Scientist: The target is a phage associated protein from Pseudomonadota.

Target sequence: MTEKIQPLTKADLEAAVADVEYQRFGETCTVCALVLKSGFVVIGKSACLLPSMFDEEVGRKMAYEDAVNQMWALEGYRAKTNQYADLMLAGG

Starting minibinder: SDEKIEKILEKLPEAREEIEELFELAENVENIKELIKEVMHMSIFSPEEKIEKIKSYRDVDEKLLKVIVKLLEKGALEAIIEVLES

Predicted starting complex, target first:
């Protein structure tokens, strides 16, 4: 069997999530906490300008998407850090 | 409908060009209502960040997004949604 190298996808990032929690702050802000399987927590947020604009489902969706979008940079950092650590152990 | 579009134009004369462009770029009314509501929940992001973040999870014409962001900056989106949902 040959394992194929696949590009990192949004679905791959979402697979790292163990739990999703939401909290409304004030009348216009939604916070989403992605609790990763590692125990790390990623926070996303959304807000509308006026209370009359607020829609709970939309606010949750946008906070979730914000949190997932931030995982791209975190994944890049993790991969580079692990690669460096592996090189130090191998060379060391 | 055409009647709702005319009502929007009457309520928002300062944004006539942007509203006309919005409906020229939109495939239909229901498709843009969801997108407008999503943009309305991004008040904490810059215009460029709004466009970039939406494109990260939605296949959408950037020209349409730019028009929606312009309408947000003019304070027009809430009135547009109210008429579309009436």
């Amino acid at each position: 069997m040959t394992e194929k190298i696949q590009p990192l996808t949004k679905a791959d990032l979402e697979a790292a999530v163990a739990d999703v929690e939401y909290q409304r702050f004030g009348e216009t802000c939604t916070v989403c906490a992605l609790v990763l399987k590692s125990g790390f927590v990623v926070i996303g947020k959304s807000a509308c300008l006026l209370p009359s604009m607020f829609d709970e489902e939309v606010g949750r969706k946008m906070a979730y998407e914000d949190a997932v979008n931030q995982m791209w940079a975190l994944e890049g950092y993790r991969a580079k850090t692990n690669q460096y650590a592996d090189l130090m152990l191998a060379g060391g | 409908s055409d009647e709702k579009i005319e009502k929007i134009l009457e309520k928002l004369p300062e944004a006539r060009e942007e509203i006309e462009e919005l409906f020229e770029l939109a495939e239909n009314v229901e498709n843009i209502k969801e997108l407008i509501k999503e943009v309305m929940h991004m008040s904490i992001f810059s215009p460029e960040e709004k466009i970039e973040k939406i494109k990260s999870y939605r296949d959408v014409d950037e020209k349409l997004l730019k028009v929606i962001v312009k309408l947000l900056e003019k304070g027009a989106l809430e009135a547009i949604i109210e008429v579309l949902e009436s």

Colleague: Every structure and binding outcome here comes from computation rather than experiment.

Scientist: What happens on swapping the binder's histidine 41 to phenylalanine, in helix 3?

Colleague: That is predicted to be deleterious. His41 lies against the target's Cys48, Phe54, Asp55, Val58, Gly59 and Met62, and hydrogen-bonds to the Asp55 backbone. Phenylalanine's ring cannot make that bond, a possible cause, though the variant has no reliable modelled placement. The starting sequence remains the working design.

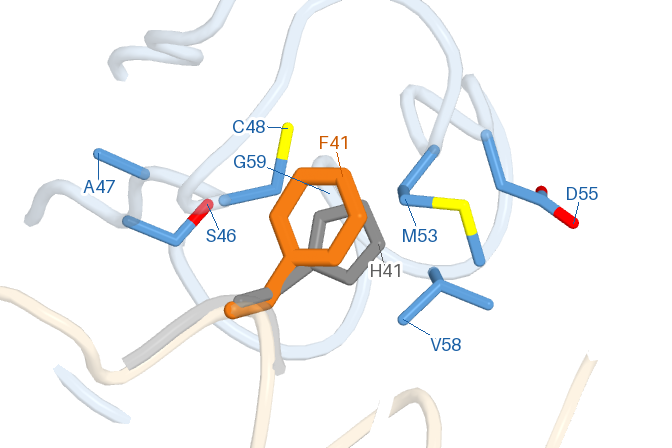
Histidine 41 (gray) to phenylalanine (orange), with target residues including Cys48, Asp55 and Val58 in blue. Throughout, dashed lines are the polar contacts of just the one model drawn; a bond that most other predictions lack is treated as absent in the text.

Scientist: And serine 43 to proline, in the following loop?

Colleague: The variant is predicted to bind far more weakly, and its position is uncertain. Ser43 hydrogen-bonds to the backbone of target Ala47, on a strand, and touches Cys48 and Leu49. Proline lacks both the amide hydrogen and the hydroxyl, so it probably breaks this pairing.

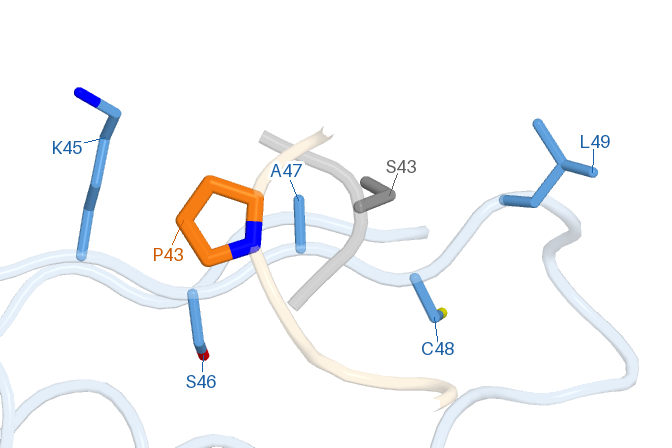
Serine 43 to proline, with target Ala47, Cys48 and Leu49.

Scientist: Next door, what about isoleucine 44 to alanine?

Colleague: It is predicted to be neutral and is not kept. Isoleucine rests on target Lys45, which alanine only grazes, so that contact seems to contribute little.

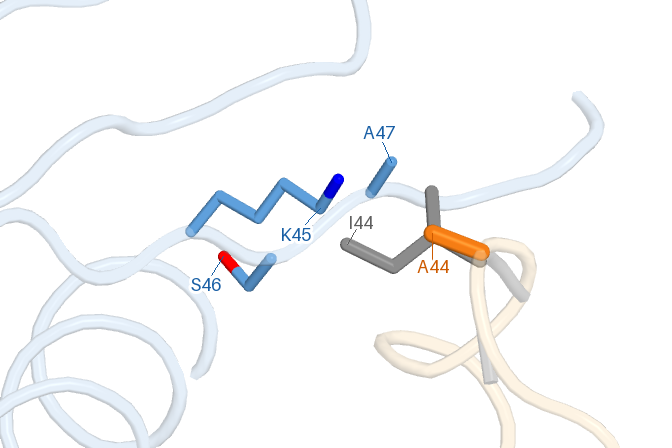
Isoleucine 44 to alanine, with target Lys45, Ser46 and Ala47.

Scientist: How does glutamate 38 to lysine fare, in helix 3?

Colleague: It underperforms badly in silico. Glu38 forms a salt bridge with target Lys61 and leans on Met62. No dependable arrangement emerges for the variant, but placing a positive charge there likely turns attraction into repulsion.

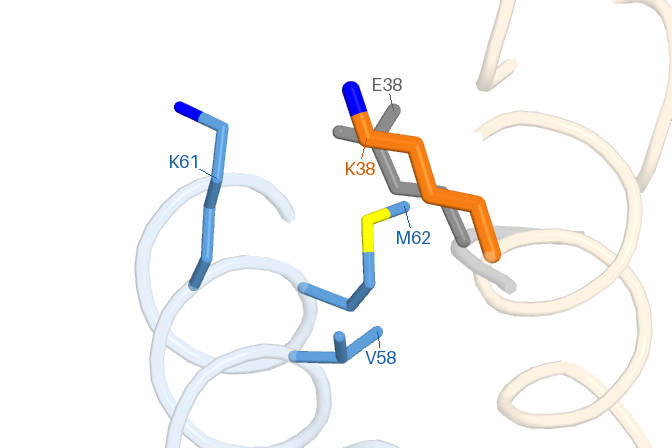
Glutamate 38 to lysine, with target Val58, Lys61 and Met62.

Scientist: Back in the loop, phenylalanine 45 to valine?

Colleague: This swap is computed to be unfavorable. Phe45 brushes target Lys45 and Asp66, while valine makes no lasting contact. Binder Lys37 gains a salt bridge to target Asp55, so the contacts alone don't readily explain the decline.

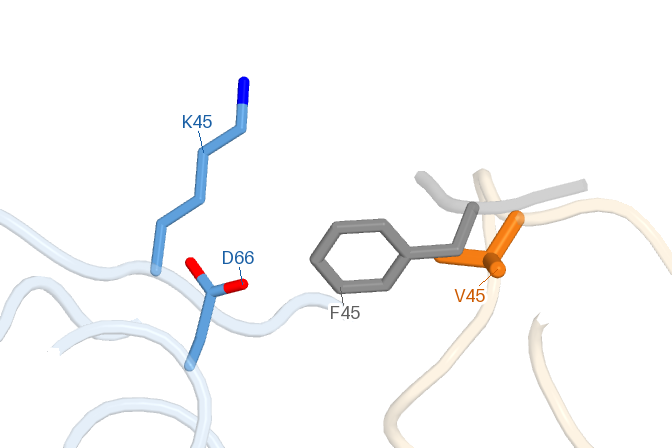
Phenylalanine 45 to valine, with target Lys45 and Asp66.

Scientist: What about methionine 42 to leucine, in the same loop?

Colleague: It is predicted to bind more tightly and becomes the working design. Both residues pair backbones with target Ala47 and sit against Met62, while binder Ile44 now also reaches target Ser46. Leucine is similarly hydrophobic but less flexible, which may settle the loop along the strand.

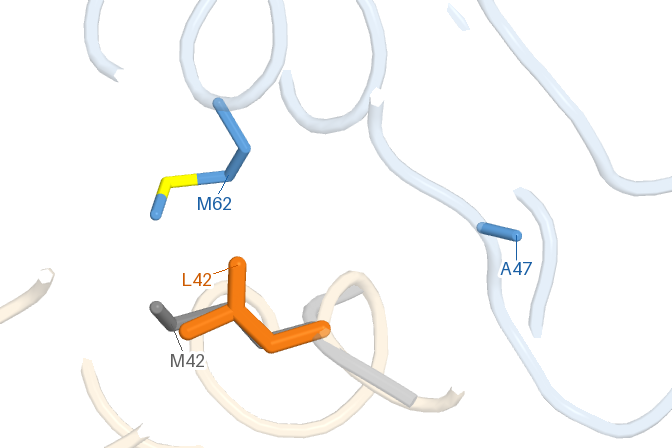
Methionine 42 to leucine, with target Ala47 and Met62.

Scientist: With Leu42 in place, what does isoleucine 54 to phenylalanine do in helix 4?

Colleague: Predicted binding is about the same, so Ile54 stays. The ring presses on target Met62, which isoleucine hardly reaches. Binder Ser43 gains a hydrogen bond to the target's Leu49 backbone, binder Ser56 gains one to target Asn69, and binder Tyr57 meets target Asp66. Added contacts need not improve a design.

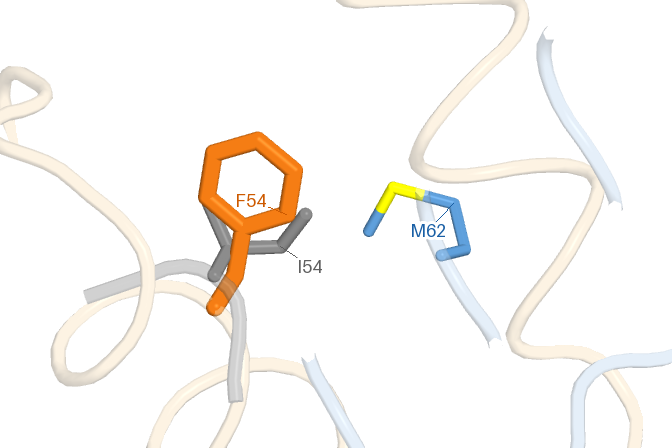
Isoleucine 54 to phenylalanine, with target Met62.

Scientist: And isoleucine 44 to alanine on this background?

Colleague: Again it is predicted to be neutral, and it is left out. Ile44 now spans target Lys45, Ser46 and Ala47, whereas alanine just skims Lys45 and Ala47. Even this broader packing appears dispensable.

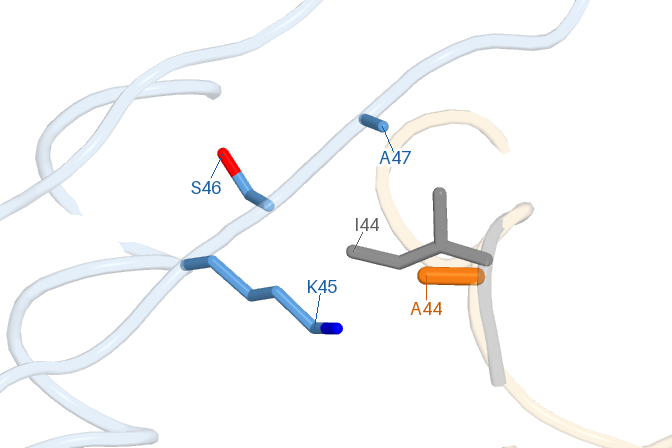
Isoleucine 44 to alanine, beside target Lys45, Ser46 and Ala47.

Scientist: What comes of the loop swap leucine 42 to glutamate?

Colleague: It is computed to be strongly unfavorable, with no trustworthy bound structure. Leucine supplies a backbone bond to target Ala47 and a nonpolar surface against Met62. Burying a charge beside that methionine would probably be costly.

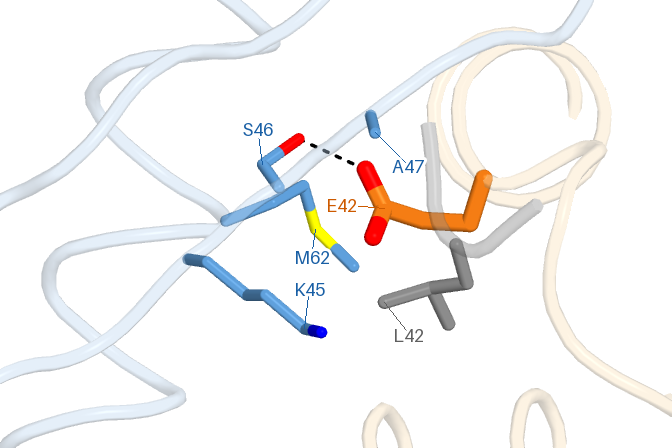
Leucine 42 to glutamate, with target Lys45, Ala47 and Met62.

Scientist: Over in helix 6, glutamate 78 to phenylalanine?

Colleague: Much weaker binding is predicted. Glu78 hydrogen-bonds to target Ser52 and touches Met53. Phenylalanine cannot keep that bond and may be too bulky, though the variant's placement is too uncertain to tell.

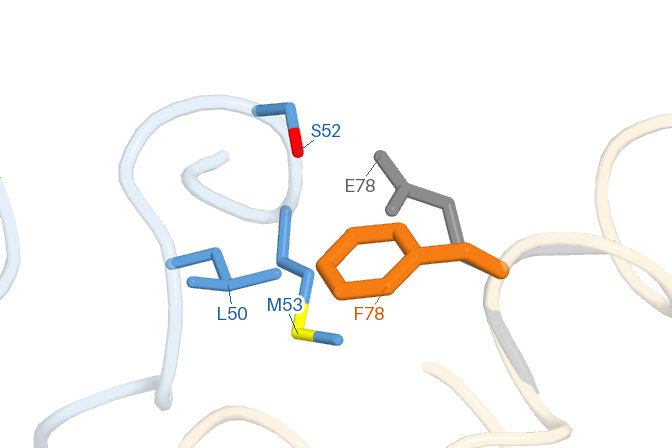
Glutamate 78 to phenylalanine, overlaid on the earlier design's pose, with target Leu50, Ser52 and Met53.

Scientist: How does histidine 41 to phenylalanine behave alongside Leu42?

Colleague: It underperforms the working design in silico. The ring fills histidine's site and keeps the backbone pairing with target Ala47, but the hydrogen bond to Asp55 disappears. Binder Lys37 also leaves target Val58, and binder Glu78 loses its bond to target Ser52. Extra packing apparently cannot replace the polar contacts.

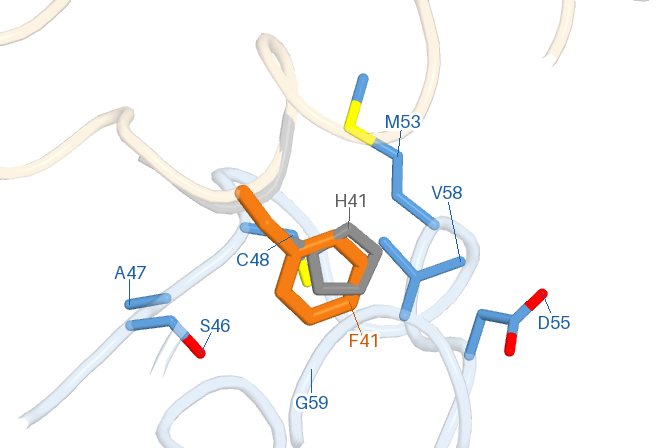
Histidine 41 to phenylalanine, with target Ala47, Cys48, Asp55 and Val58.

Scientist: In helix 4, what about lysine 53 to leucine?

Colleague: This step is predicted to be highly beneficial, and Leu53 joins Leu42 in the working design. Lysine's salt bridge to target Asp66 gives way to packing against Glu65, Asp66 and Asn69. These polar residues have nonpolar stems, which leucine may cover well. Elsewhere, binder Glu78 and Ile81 gain contact with target Leu50 and Met53, respectively, while binder Lys37 and Ser43 lose contact with target Val58 and Cys48.

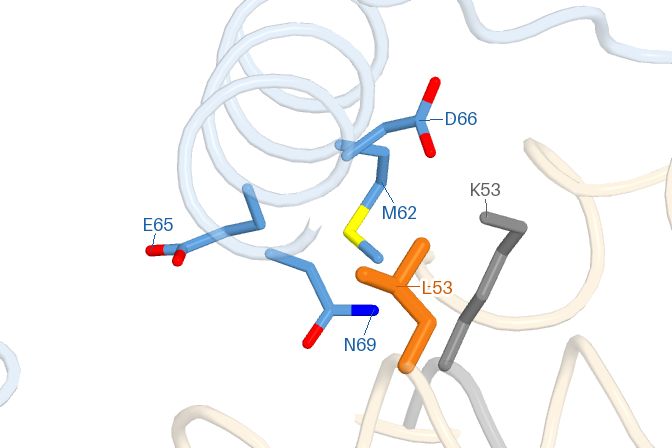
Lysine 53 to leucine, with target Met62, Glu65, Asp66 and Asn69.

Scientist: From there, isoleucine 44 to serine in the loop?

Colleague: The computed effect is neutral, so isoleucine remains. Its packing along target Lys45 to Ala47 dwindles to glancing contact, and the new helix 6 contacts vanish, while binder Ser43 regains target Cys48. Position 44 seems to tolerate a small polar residue too.

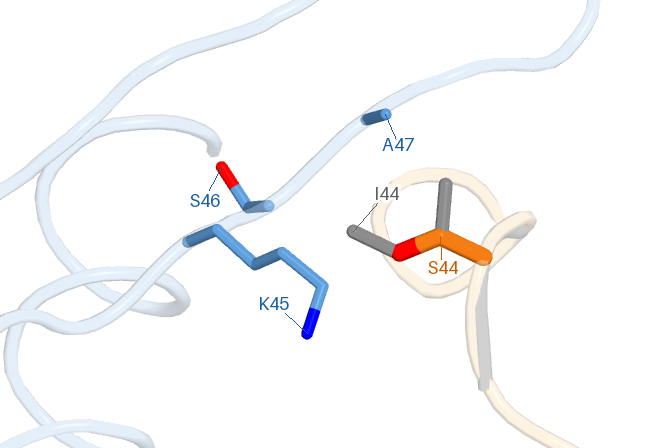
Isoleucine 44 to serine, with target Lys45, Ser46 and Ala47.

Scientist: And leucine 53 to threonine?

Colleague: That variant is predicted to bind more weakly. Threonine keeps target Glu65 but misses Asp66 and Asn69, and binder Ile44 slips off target Ser46. Leucine's advantage plausibly lies in hydrophobic bulk, which neither short threonine nor flexible, charged lysine matches.

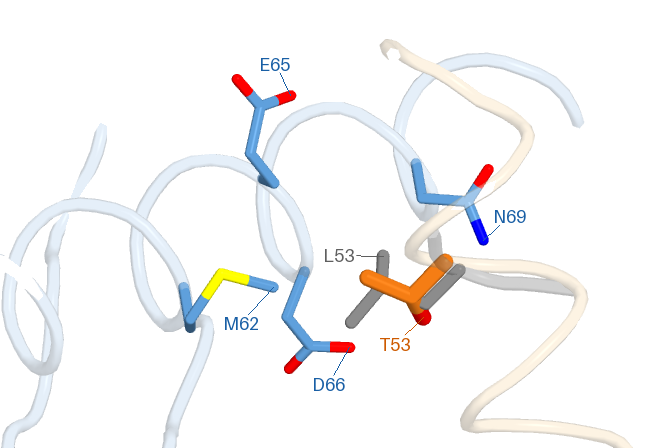
Leucine 53 to threonine, with target Glu65, Asp66 and Asn69.

Scientist: What does isoleucine 81 to valine do in helix 6?

Colleague: It performs about equally in silico and is not adopted. Both side chains reach target Met53, so isoleucine's extra carbon appears unnecessary.

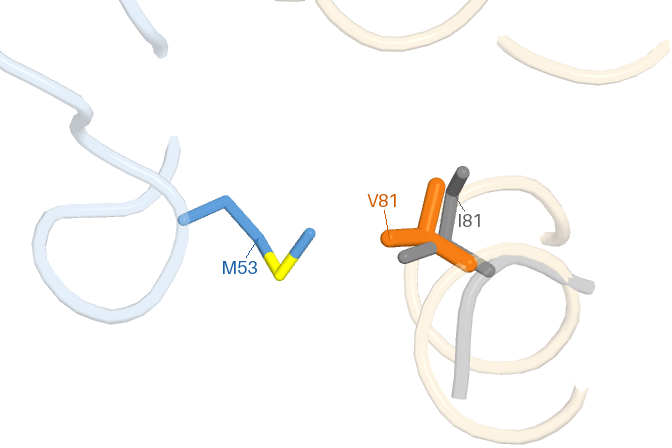
Isoleucine 81 to valine, with target Met53.

Scientist: In helix 5, leucine 72 to phenylalanine?

Colleague: The prediction is neutral, leaving Leu72 in place. Leucine has no persistent target contact, whereas phenylalanine reaches target Leu49. Binder Glu78 meanwhile loses its hydrogen bond to target Ser52, so gains and losses may cancel.

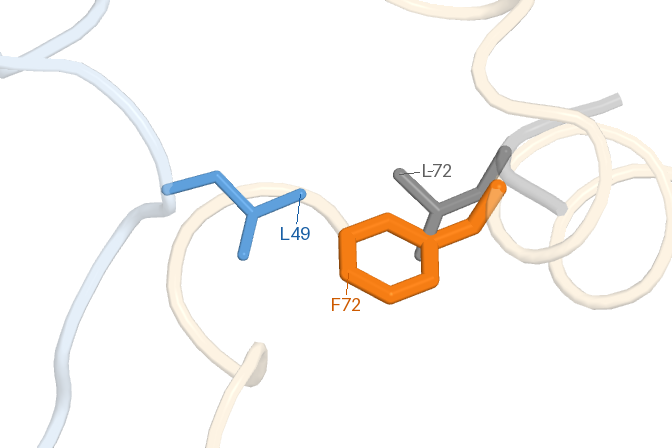
Leucine 72 to phenylalanine, with target Leu49.

Scientist: How about serine 56 to aspartate, in helix 4?

Colleague: This step is predicted to be deleterious. Serine lightly touches target Lys10 and Asn69. Aspartate hydrogen-bonds to target Trp72 but brings a negative charge near target Glu65, which binder Leu53 stops contacting. Repulsion and lost packing probably outweigh the new bond.

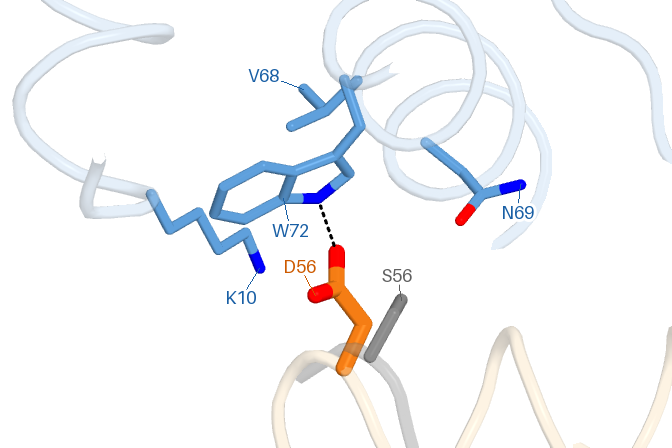
Serine 56 to aspartate, with target Lys10, Val68, Asn69 and Trp72.

Scientist: Returning to helix 3, histidine 41 to leucine?

Colleague: It is computed to be unfavorable. Leucine preserves the backbone pairing with target Ala47 and nestles among Cys48, Val58, Gly59 and Met62, but gives up Phe54 and the Asp55 hydrogen bond. Helix 6 also loses packing against target Leu50 and Met53. Hydrophobic filling alone seems insufficient here.

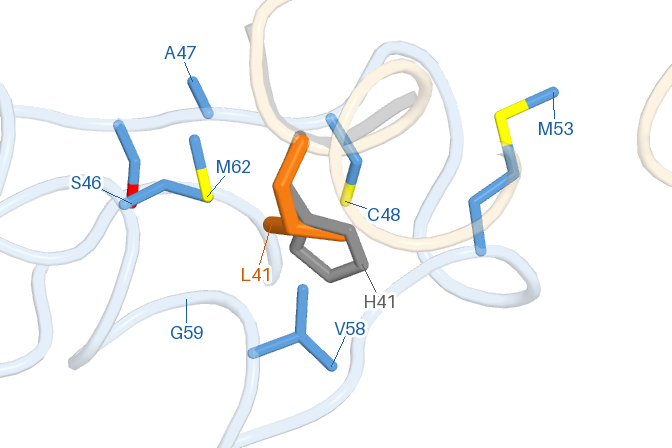
Histidine 41 to leucine, with target Ala47, Cys48, Val58 and Met62.

Scientist: And histidine 41 to phenylalanine with both Leu42 and Leu53 present?

Colleague: Weaker binding is predicted, so His41 stays. Phenylalanine covers much the same surface but lacks the bond to the target's Asp55 backbone, a likely common thread at this position. Hydrogen bonds from binder Leu42 to target Ala47 and from binder Glu78 to target Ser52 go too.

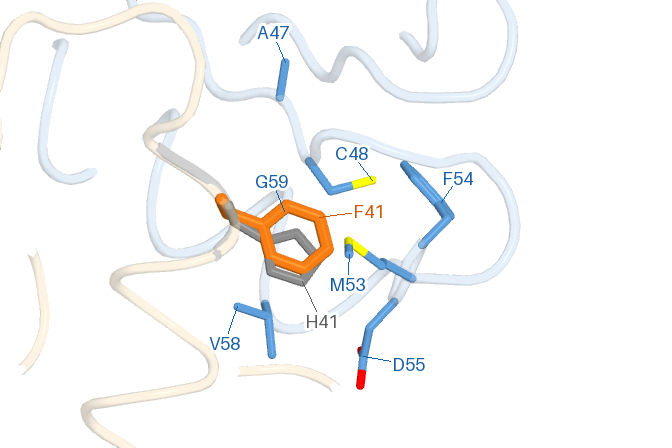
Histidine 41 to phenylalanine, with target Ala47, Phe54, Asp55 and Val58.

Scientist: Which design comes out best overall?

Colleague: The one carrying methionine 42 to leucine and lysine 53 to leucine. It far outperforms the start in silico, and its interface is modelled with confidence.

Its sequence: SDEKIEKILEKLPEAREEIEELFELAENVENIKELIKEVMHLSIFSPEEKIELIKSYRDVDEKLLKVIVKLLEKGALEAIIEVLES

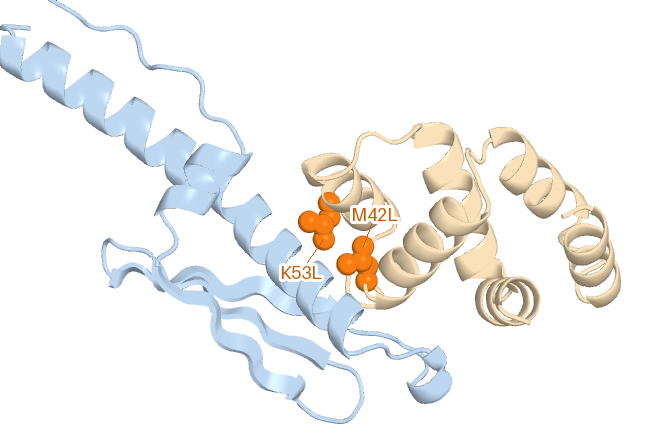
The whole final complex, with the target pale blue, the binder pale orange and side chains that differ from the start as orange spheres.

Scientist: So what does this target want from a binder?

Colleague: The predictions favor binder residues 41 to 43 hydrogen-bonding to the target backbone at Ala47. They prefer histidine at 41, which both packs and bonds to target Asp55, leucine at 42 against target Met62, and serine at 43. Along the target's helix, they favor glutamate at 38 opposite Lys61 and leucine at 53 across Glu65, Asp66 and Asn69. Binder Glu78, bonded to target Ser52, and binder Phe45 also look worth keeping.

They disfavor purely hydrophobic replacements at 41, negative charge at 42 or 56, positive charge at 38, proline at 43, phenylalanine at 78, and shrinking 45 to valine or 53 to threonine. Binder positions 44, 54, 72 and 81 accept the swaps tried, with no predicted gain.